# Designing a minibinder against PqqD

The target was coenzyme PQQ synthesis protein D (PqqD) from Leucobacter exalbidus, or possibly one domain of it. The site spanned several strands, their connecting loops and the neighboring helices.

Target sequence: MMWRRAEVASVESLERAAVMPLSGDLSHPPLVLERQAAAVWHVLRTEPRAEADIVADVAQLYGVDSALIAEDVRAFLAELAQQGLALVE

Starting binder, 94 residues: MEEFFNFSQKDRIEDFLKELKKNPDYKRGSRIAPFPEPEIRKLFAKIAEQFKNMSKEEREELIKNLEKQVEVYKKAGFPSSLIKLLEDLVESLK

Predicted complex (target, then binder):
């Protein structure tokens, strides 16, 4: 799967991102992404990225094996997409 | 910040793994928090700043989408204070 950021407005820091979708469904409120969700958000780009590459970047940031976190990263990506913050392609 | 992590990277890794193991539902990002008015204002100020750098067509589309978002928020029953801030933003962009 390929993932990218939706069009959003955001105010971001290391452990936290406040984000709001600017296009698409628009029914989603502004959200605060914290800790693990913020980490996944920070490695997302506006260009599509393969899920394996996203998992690898998060794993590298935390110094853990990609296999340990792959399912959890996928779950965060799916949640971001459900909230209109990420797009799956 | 120019790097993703600060000096406490190992502590953050331990926290991350602990939260994953302790509470699987925590692995989801925050959906709705009590959104402090200062954070909402910062977000809307960022939108207004991005607006200045948009083409005429992009500006018109943004205003249209924000107006739609106001109506969707009202229909969904979001807090009136949030809706008012968004309405004020839309008015300021026109």
């Amino acid at each position: 799967m390929m993932w990218r950021r939706a069009e959003v407005a955001s105010v971001e820091s290391l452990e936290r991102a406040a984000v709001m979708p600017l296009s698409g469904d628009l029914s989603h409120p502004p959200l605060v992404l914290e800790r693990q969700a913020a980490a996944v958000w920070h490695v997302l780009r506006t260009e599509p990225r393969a899920e394996a590459d996203i998992v690898a970047d998060v794993a590298q940031l935390y110094g853990v094996d990609s296999a340990l976190i792959a399912e959890d990263v996928r779950a965060f990506l799916a949640e971001l997409a459900q909230q209109g913050l990420a797009l799956v392609e | 910040m120019e790097e993703f992590f600060n000096f406490s990277q190992k502590d953050r890794i331990e926290d991350f793994l602990k939260e994953l193991k302790k509470n699987p539902d925590y692995k989801r990002g925050s959906r709705i928090a009590p959104f402090p008015e200062p954070e909402i204002r910062k977000l809307f100020a960022k939108i207004a700043e991005q607006f200045k750098n948009m083409s005429k067509e992009e500006r018109e589309e943004l205003i249209k989408n924000l107006e739609k978002q106001v109506e969707v928020y009202k229909k969904a029953g979001f807090p009136s204070s949030l809706i008012k801030l968004l309405e004020d933003l839309v008015e300021s962009l026109k």

All structures and binding effects here came from computation, not measurement. At each step, a script made replacements in the parent sequence, the best design up to that point.

## The target's proline-rich loop and helical flank

Step 1 combined Q9D, K27F and Y73A and was computed to be unfavorable. The binder's Tyr73 had lain against target His28, Pro29 and Pro30 and hydrogen-bonded to the His28 backbone, while its Gln9 and Lys27 contributed little contact. The variant could not be placed reliably. Losing the ring was a plausible cause, though untested alone here.

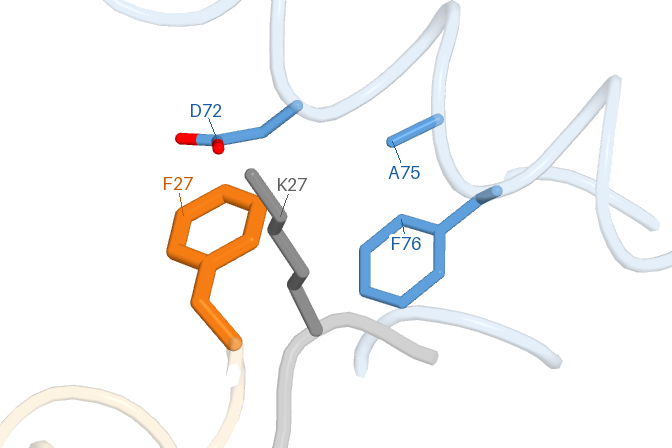
K27F near target Asp72, Ala75 and Phe76, with the old side chain gray, the new one orange and target residues blue. Each close-up shows one of several predicted models, with close polar atoms joined by dashes; the text counts only contacts that most of the models share.

Y73E, alone in step 2, also came out behind in the prediction, again without a dependable binding arrangement. Aromatic rings stack well on prolines, and a charged glutamate probably made a poor substitute on that surface.

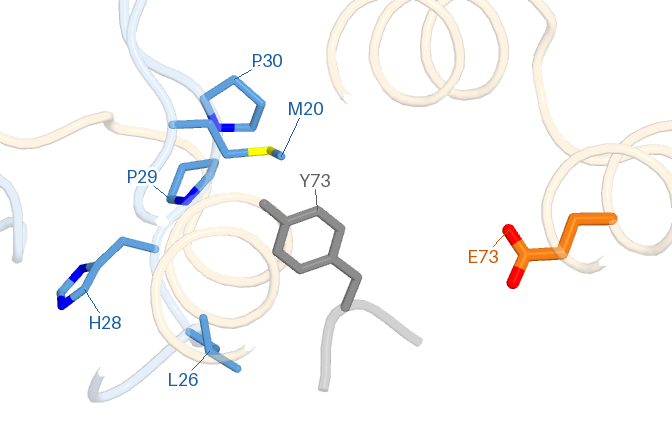
Y73E beside target His28, Pro29 and Pro30.

Step 3 introduced I13M, Y26F and R28Q, with no clear predicted change. The binder shifted, and its Phe26 settled against target Phe76, Glu79, Leu80 and Gln83, where tyrosine had only brushed Phe76. Its Met13 remained marginal and Gln28 found no lasting partner. The added contact brought no net benefit, so the parent sequence stayed.

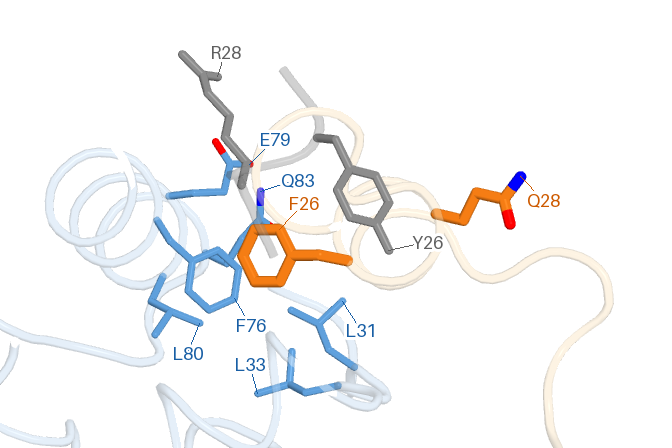
Y26F and R28Q with target Phe76, Glu79, Leu80 and Gln83.

In step 4, K27R with Y73F outperformed the parent sequence in silico, and both were kept. The binder's Arg27 rested on target Phe76, where lysine had only grazed Asp72 and Ala75. Its Phe73 retained target Pro30 but gave up the hydrogen bond, suggesting that the ring mattered more than the hydroxyl. Binder Leu20 also reached target Phe76, and neither replacement could be credited separately.

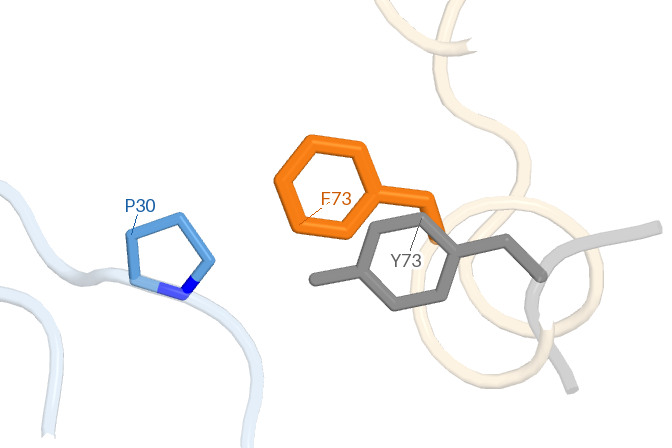
Y73F next to target Pro30.

## The target's strands and the loop around Leu26

Step 5, L43Q with Q50F, produced a large predicted loss. The binder's Leu43 had nestled among target Ala9, Ser10, Val11, Ala18 and Met20, whereas its Gln50 sat at the fringe. No reliable complex emerged. A polar amide on this mostly nonpolar patch may have been costly, although the added phenylalanine could have contributed.

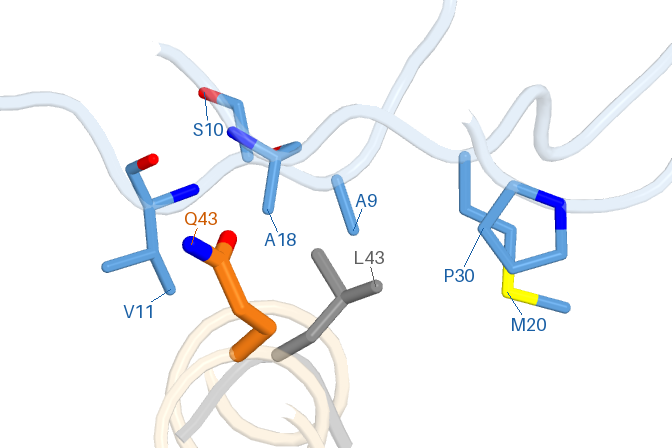
L43Q among target Ala9, Ser10, Val11, Ala18 and Met20.

S8D, A33S and Q69K came out ahead in the prediction at step 6 and were carried forward together. The binder's Gln69 had touched target Met20 and hydrogen-bonded to the His28 backbone. In a shifted pose, Lys69 kept these contacts, added target Leu26 and bonded to the Pro21 and Leu26 backbones too. Lysine's ammonium group suits clustered carbonyl oxygens, making it a likely contributor. However, binder Ser33 also gained contact with target Val32, while binder Asp8 stayed unengaged.

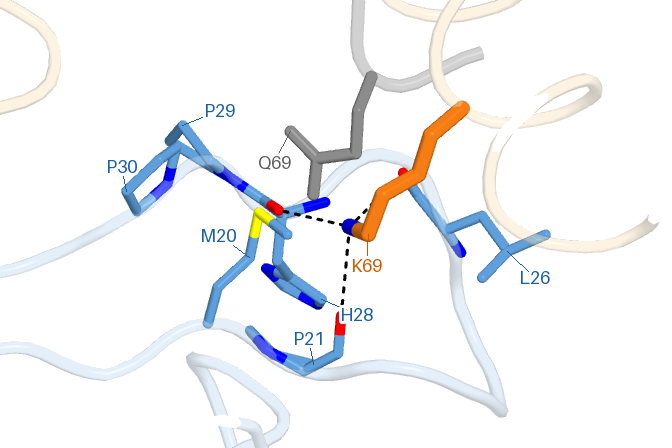
Q69K with target Met20, Pro21, Leu26 and His28.

Step 7 paired E14K with V72I for a predicted gain, and both entered the parent sequence. The binder's Val72 had touched target Ser27, and the larger isoleucine reached Leu26 as well. Binder position 14 had no stable contact before or after, so extra nonpolar packing was the simpler explanation, though a charge effect remained possible.

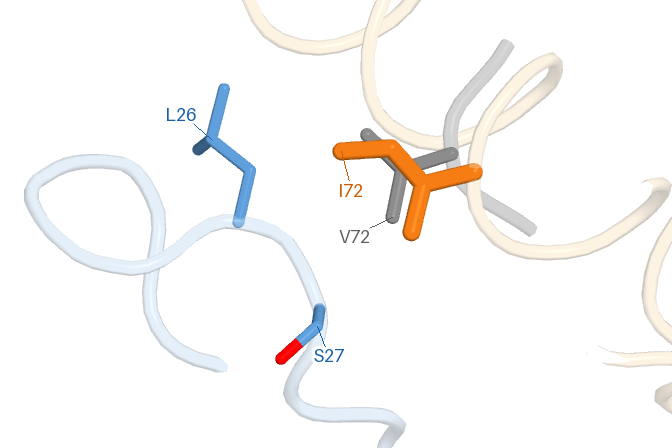
V72I beside target Leu26 and Ser27.

Y26P, in step 8, was computed to be roughly neutral and was set aside. The pose moved, but neither tyrosine nor proline at this binder position held the target consistently.

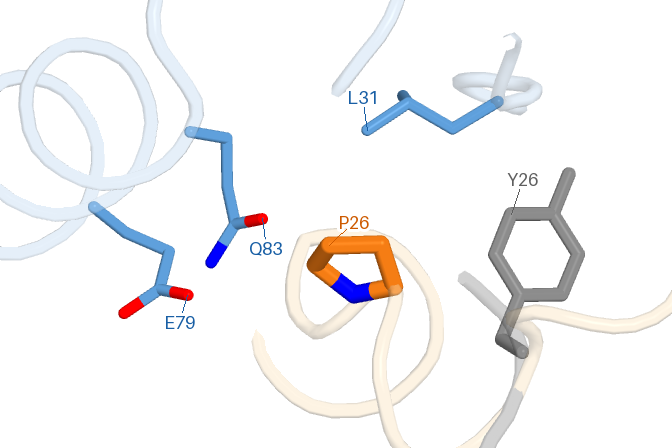
Y26P with target Leu31, Glu79 and Gln83.

At step 9, K69R underperformed in silico by a wide margin. Arginine retained lysine's contacts with target Met20 and Leu26 and its backbone hydrogen bonds. The binder moved, however, and its Asn65 lost a hydrogen bond to the target's Leu22 backbone. The bulkier guanidinium group may have fitted the loop poorly, but the contacts did not fully explain so large a drop.

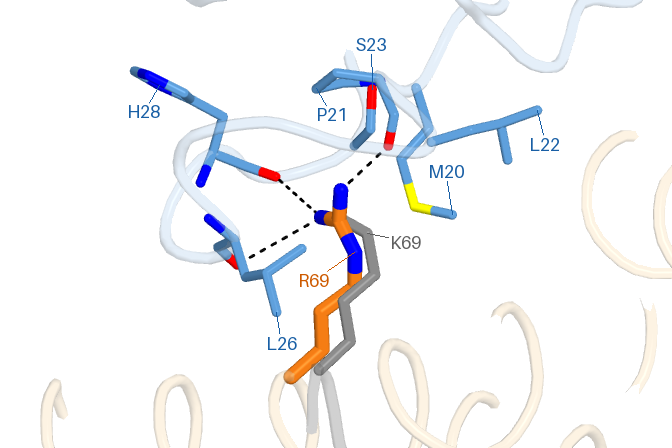
K69R with target Met20, Pro21, Leu22, Leu26 and His28.

Step 10, F78V, was computed to be unfavorable. The binder's Phe78 had leaned on target Pro29, and valine, presumably too short, made no lasting contact.

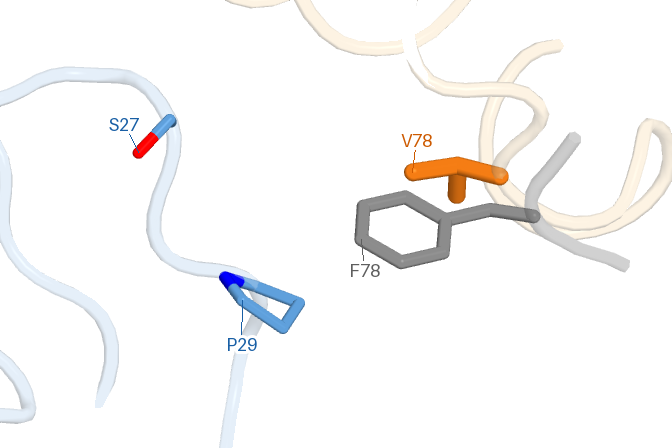
F78V near target Ser27 and Pro29.

A large predicted loss followed L43G in step 11. The binder's leucine had covered target Ala9, Ser10, Ala18 and Val19, and with glycine the complex could not be modelled with confidence. Glycine removes the side chain and can also destabilize a helix. Together with step 5, this suggested a need for nonpolar bulk here.

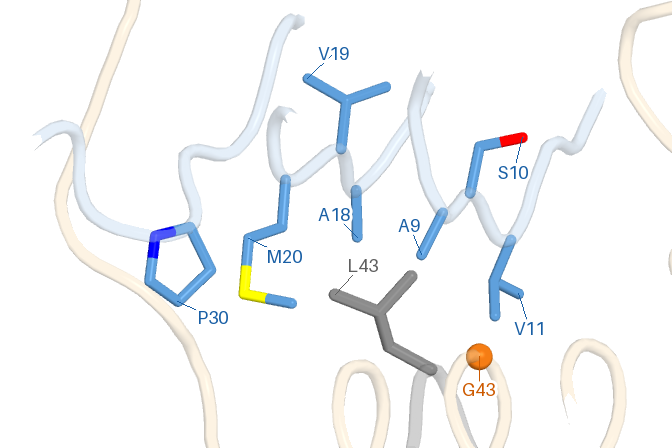
L43G facing target Ala9, Ser10, Ala18 and Val19.

## The interface rim and the target's Leu31–Glu34 strand

S30P with F78Y finished level in the prediction at step 12 and was not retained. In an altered pose, the binder's Tyr78 preserved the contact with target Pro29 and added a hydrogen bond to the Ser27 backbone. Binder Pro30 just grazed target Glu79, where serine had been unengaged. Either aromatic ring therefore seemed acceptable at position 78.

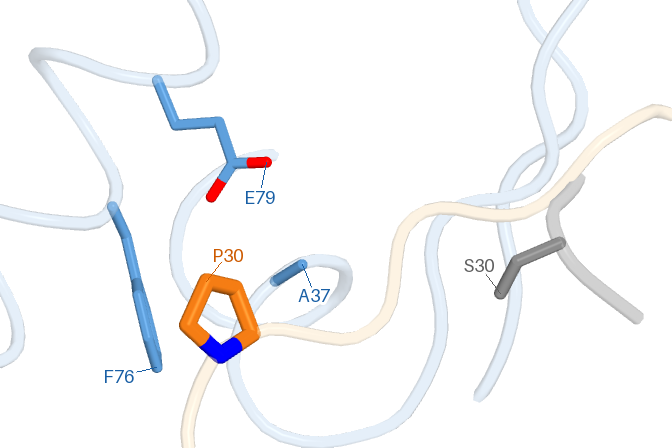
S30P near target Ala37, Phe76 and Glu79.

Step 13 tried E2T, with little predicted effect, leaving the parent sequence unchanged. Neither residue at this terminal binder position had a regular target partner.

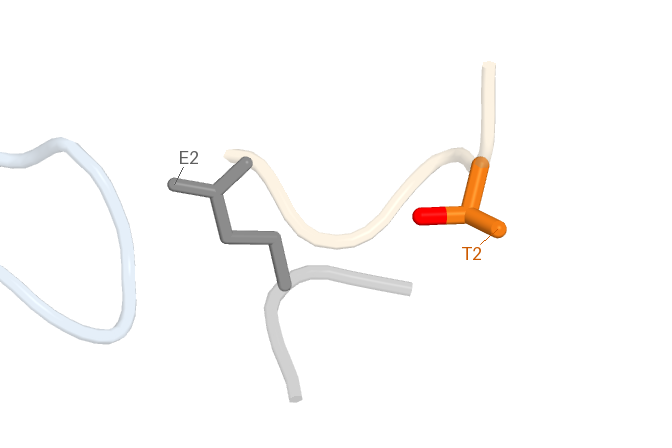
E2T, with no target residue close enough to draw.

F35V was computed to be favorable in step 14 and was adopted. The binder's Phe35 had lost its contact with target Val32 at step 6. Valine fitted against target Ala18, Pro30, Leu31 and Val32. As the pose shifted, binder Arg31 formed a backbone-to-backbone hydrogen bond with target Glu34, and binder Ile32 gained target Leu33 and Glu79. The smaller side chain probably let the two proteins' strands approach more closely.

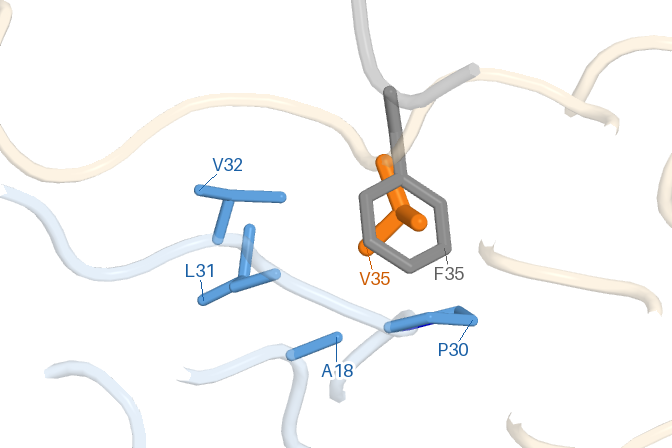
F35V among target Ala18, Pro30, Leu31 and Val32.

Step 15 brought I32T, F44L and K69G and came out far behind in the prediction. The binder's Thr32 kept target Leu31 and Leu33 but lost Glu79, and its Leu44 no longer held target Met20. Its Gly69 lacked lysine's hydrogen bonds and only skimmed target Leu26, which also lost binder Lys68 and Ile72 as the pose changed. Any of the three replacements could have contributed.

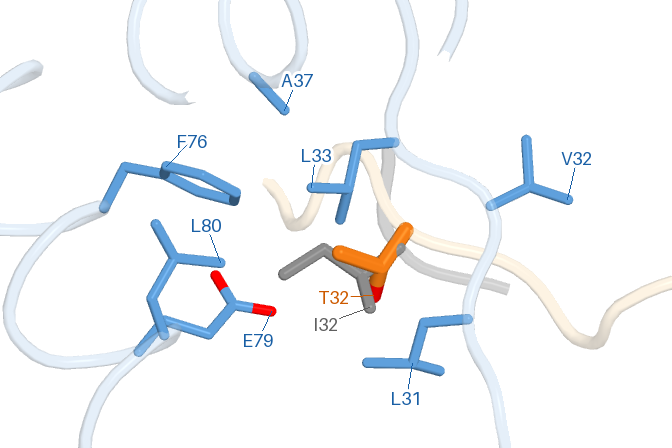
I32T with target Leu31, Leu33 and Glu79.

M1I, S33D and P34I made no appreciable difference in silico at step 16 and were dropped. The binder's Asp33 kept serine's hydrogen bond with target Val32, as expected for a bond between backbones. Binder position 34 stayed peripheral and position 1 unengaged.

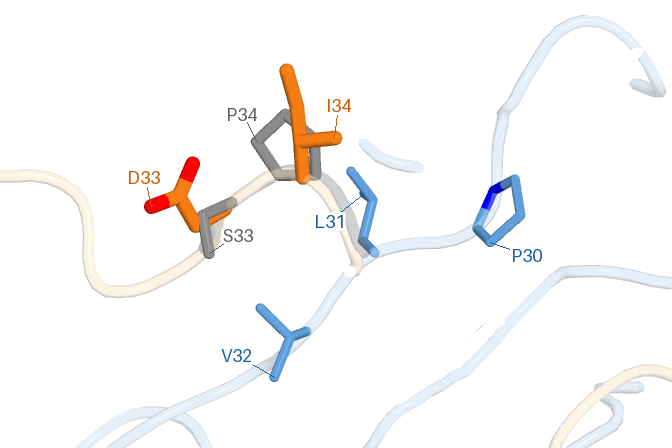
S33D and P34I beside target Pro30, Leu31 and Val32.

K21E, in step 17, gave neither a clear predicted gain nor a loss and was not kept. The binder's Lys21 had only brushed target Leu68 and Asp72, and glutamate made no persistent contact. Elsewhere, binder Arg27 gained target Asp72, while binder Lys46 lost its hydrogen bond to the target's Ser10 backbone.

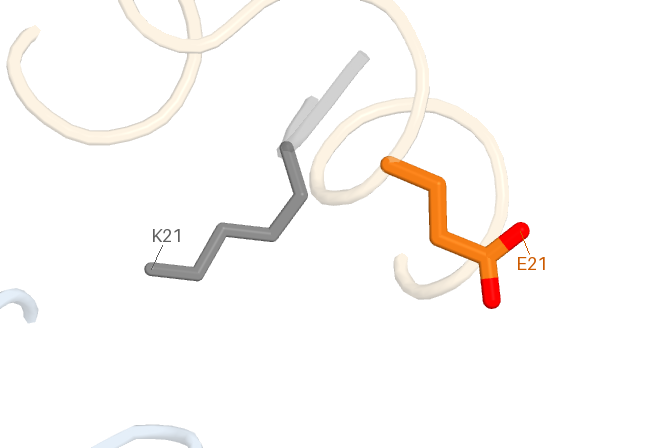
K21E, with no target residue near enough to show.

## The whole interface

The best design came from step 14 and carried S8D, E14K, K27R, A33S, F35V, Q69K, V72I and Y73F. It far outperformed the start in silico, with a confidently modelled interface.

Final binder: MEEFFNFDQKDRIKDFLKELKKNPDYRRGSRISPVPEPEIRKLFAKIAEQFKNMSKEEREELIKNLEKKVEIFKKAGFPSSLIKLLEDLVESLK

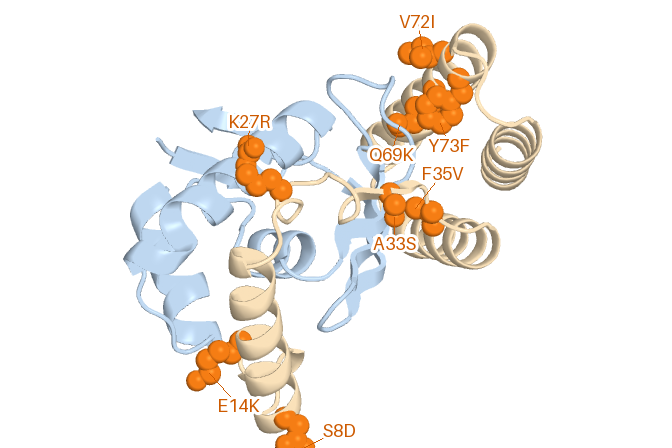
The final complex, with the target pale blue, the binder pale orange and side chains that differ from the start as orange spheres.

Against the target's strands, the predictions favored leucine at binder position 43 and compact valine at 35. Binder Ile32 and Phe44 added nonpolar contacts with target Leu31, Leu33 and Met20, while binder positions 31 and 33 paired with the target through their backbones. Salt bridges from binder Arg12 to target Glu15 and from binder Glu39 to target Arg16 were present but never varied.

Along the target's Pro21–Pro30 loop, the predictions favored lysine at binder position 69 for backbone hydrogen bonding, supported by Asn65 and Ile72, and aromatic rings at 73 and 78 against the prolines. They disfavored arginine at 69, glutamate at 73, valine at 78 and glycine at 43. Glutamine at 43, glycine at 69 and alanine at 73 also looked best avoided, although each was tried only alongside other replacements.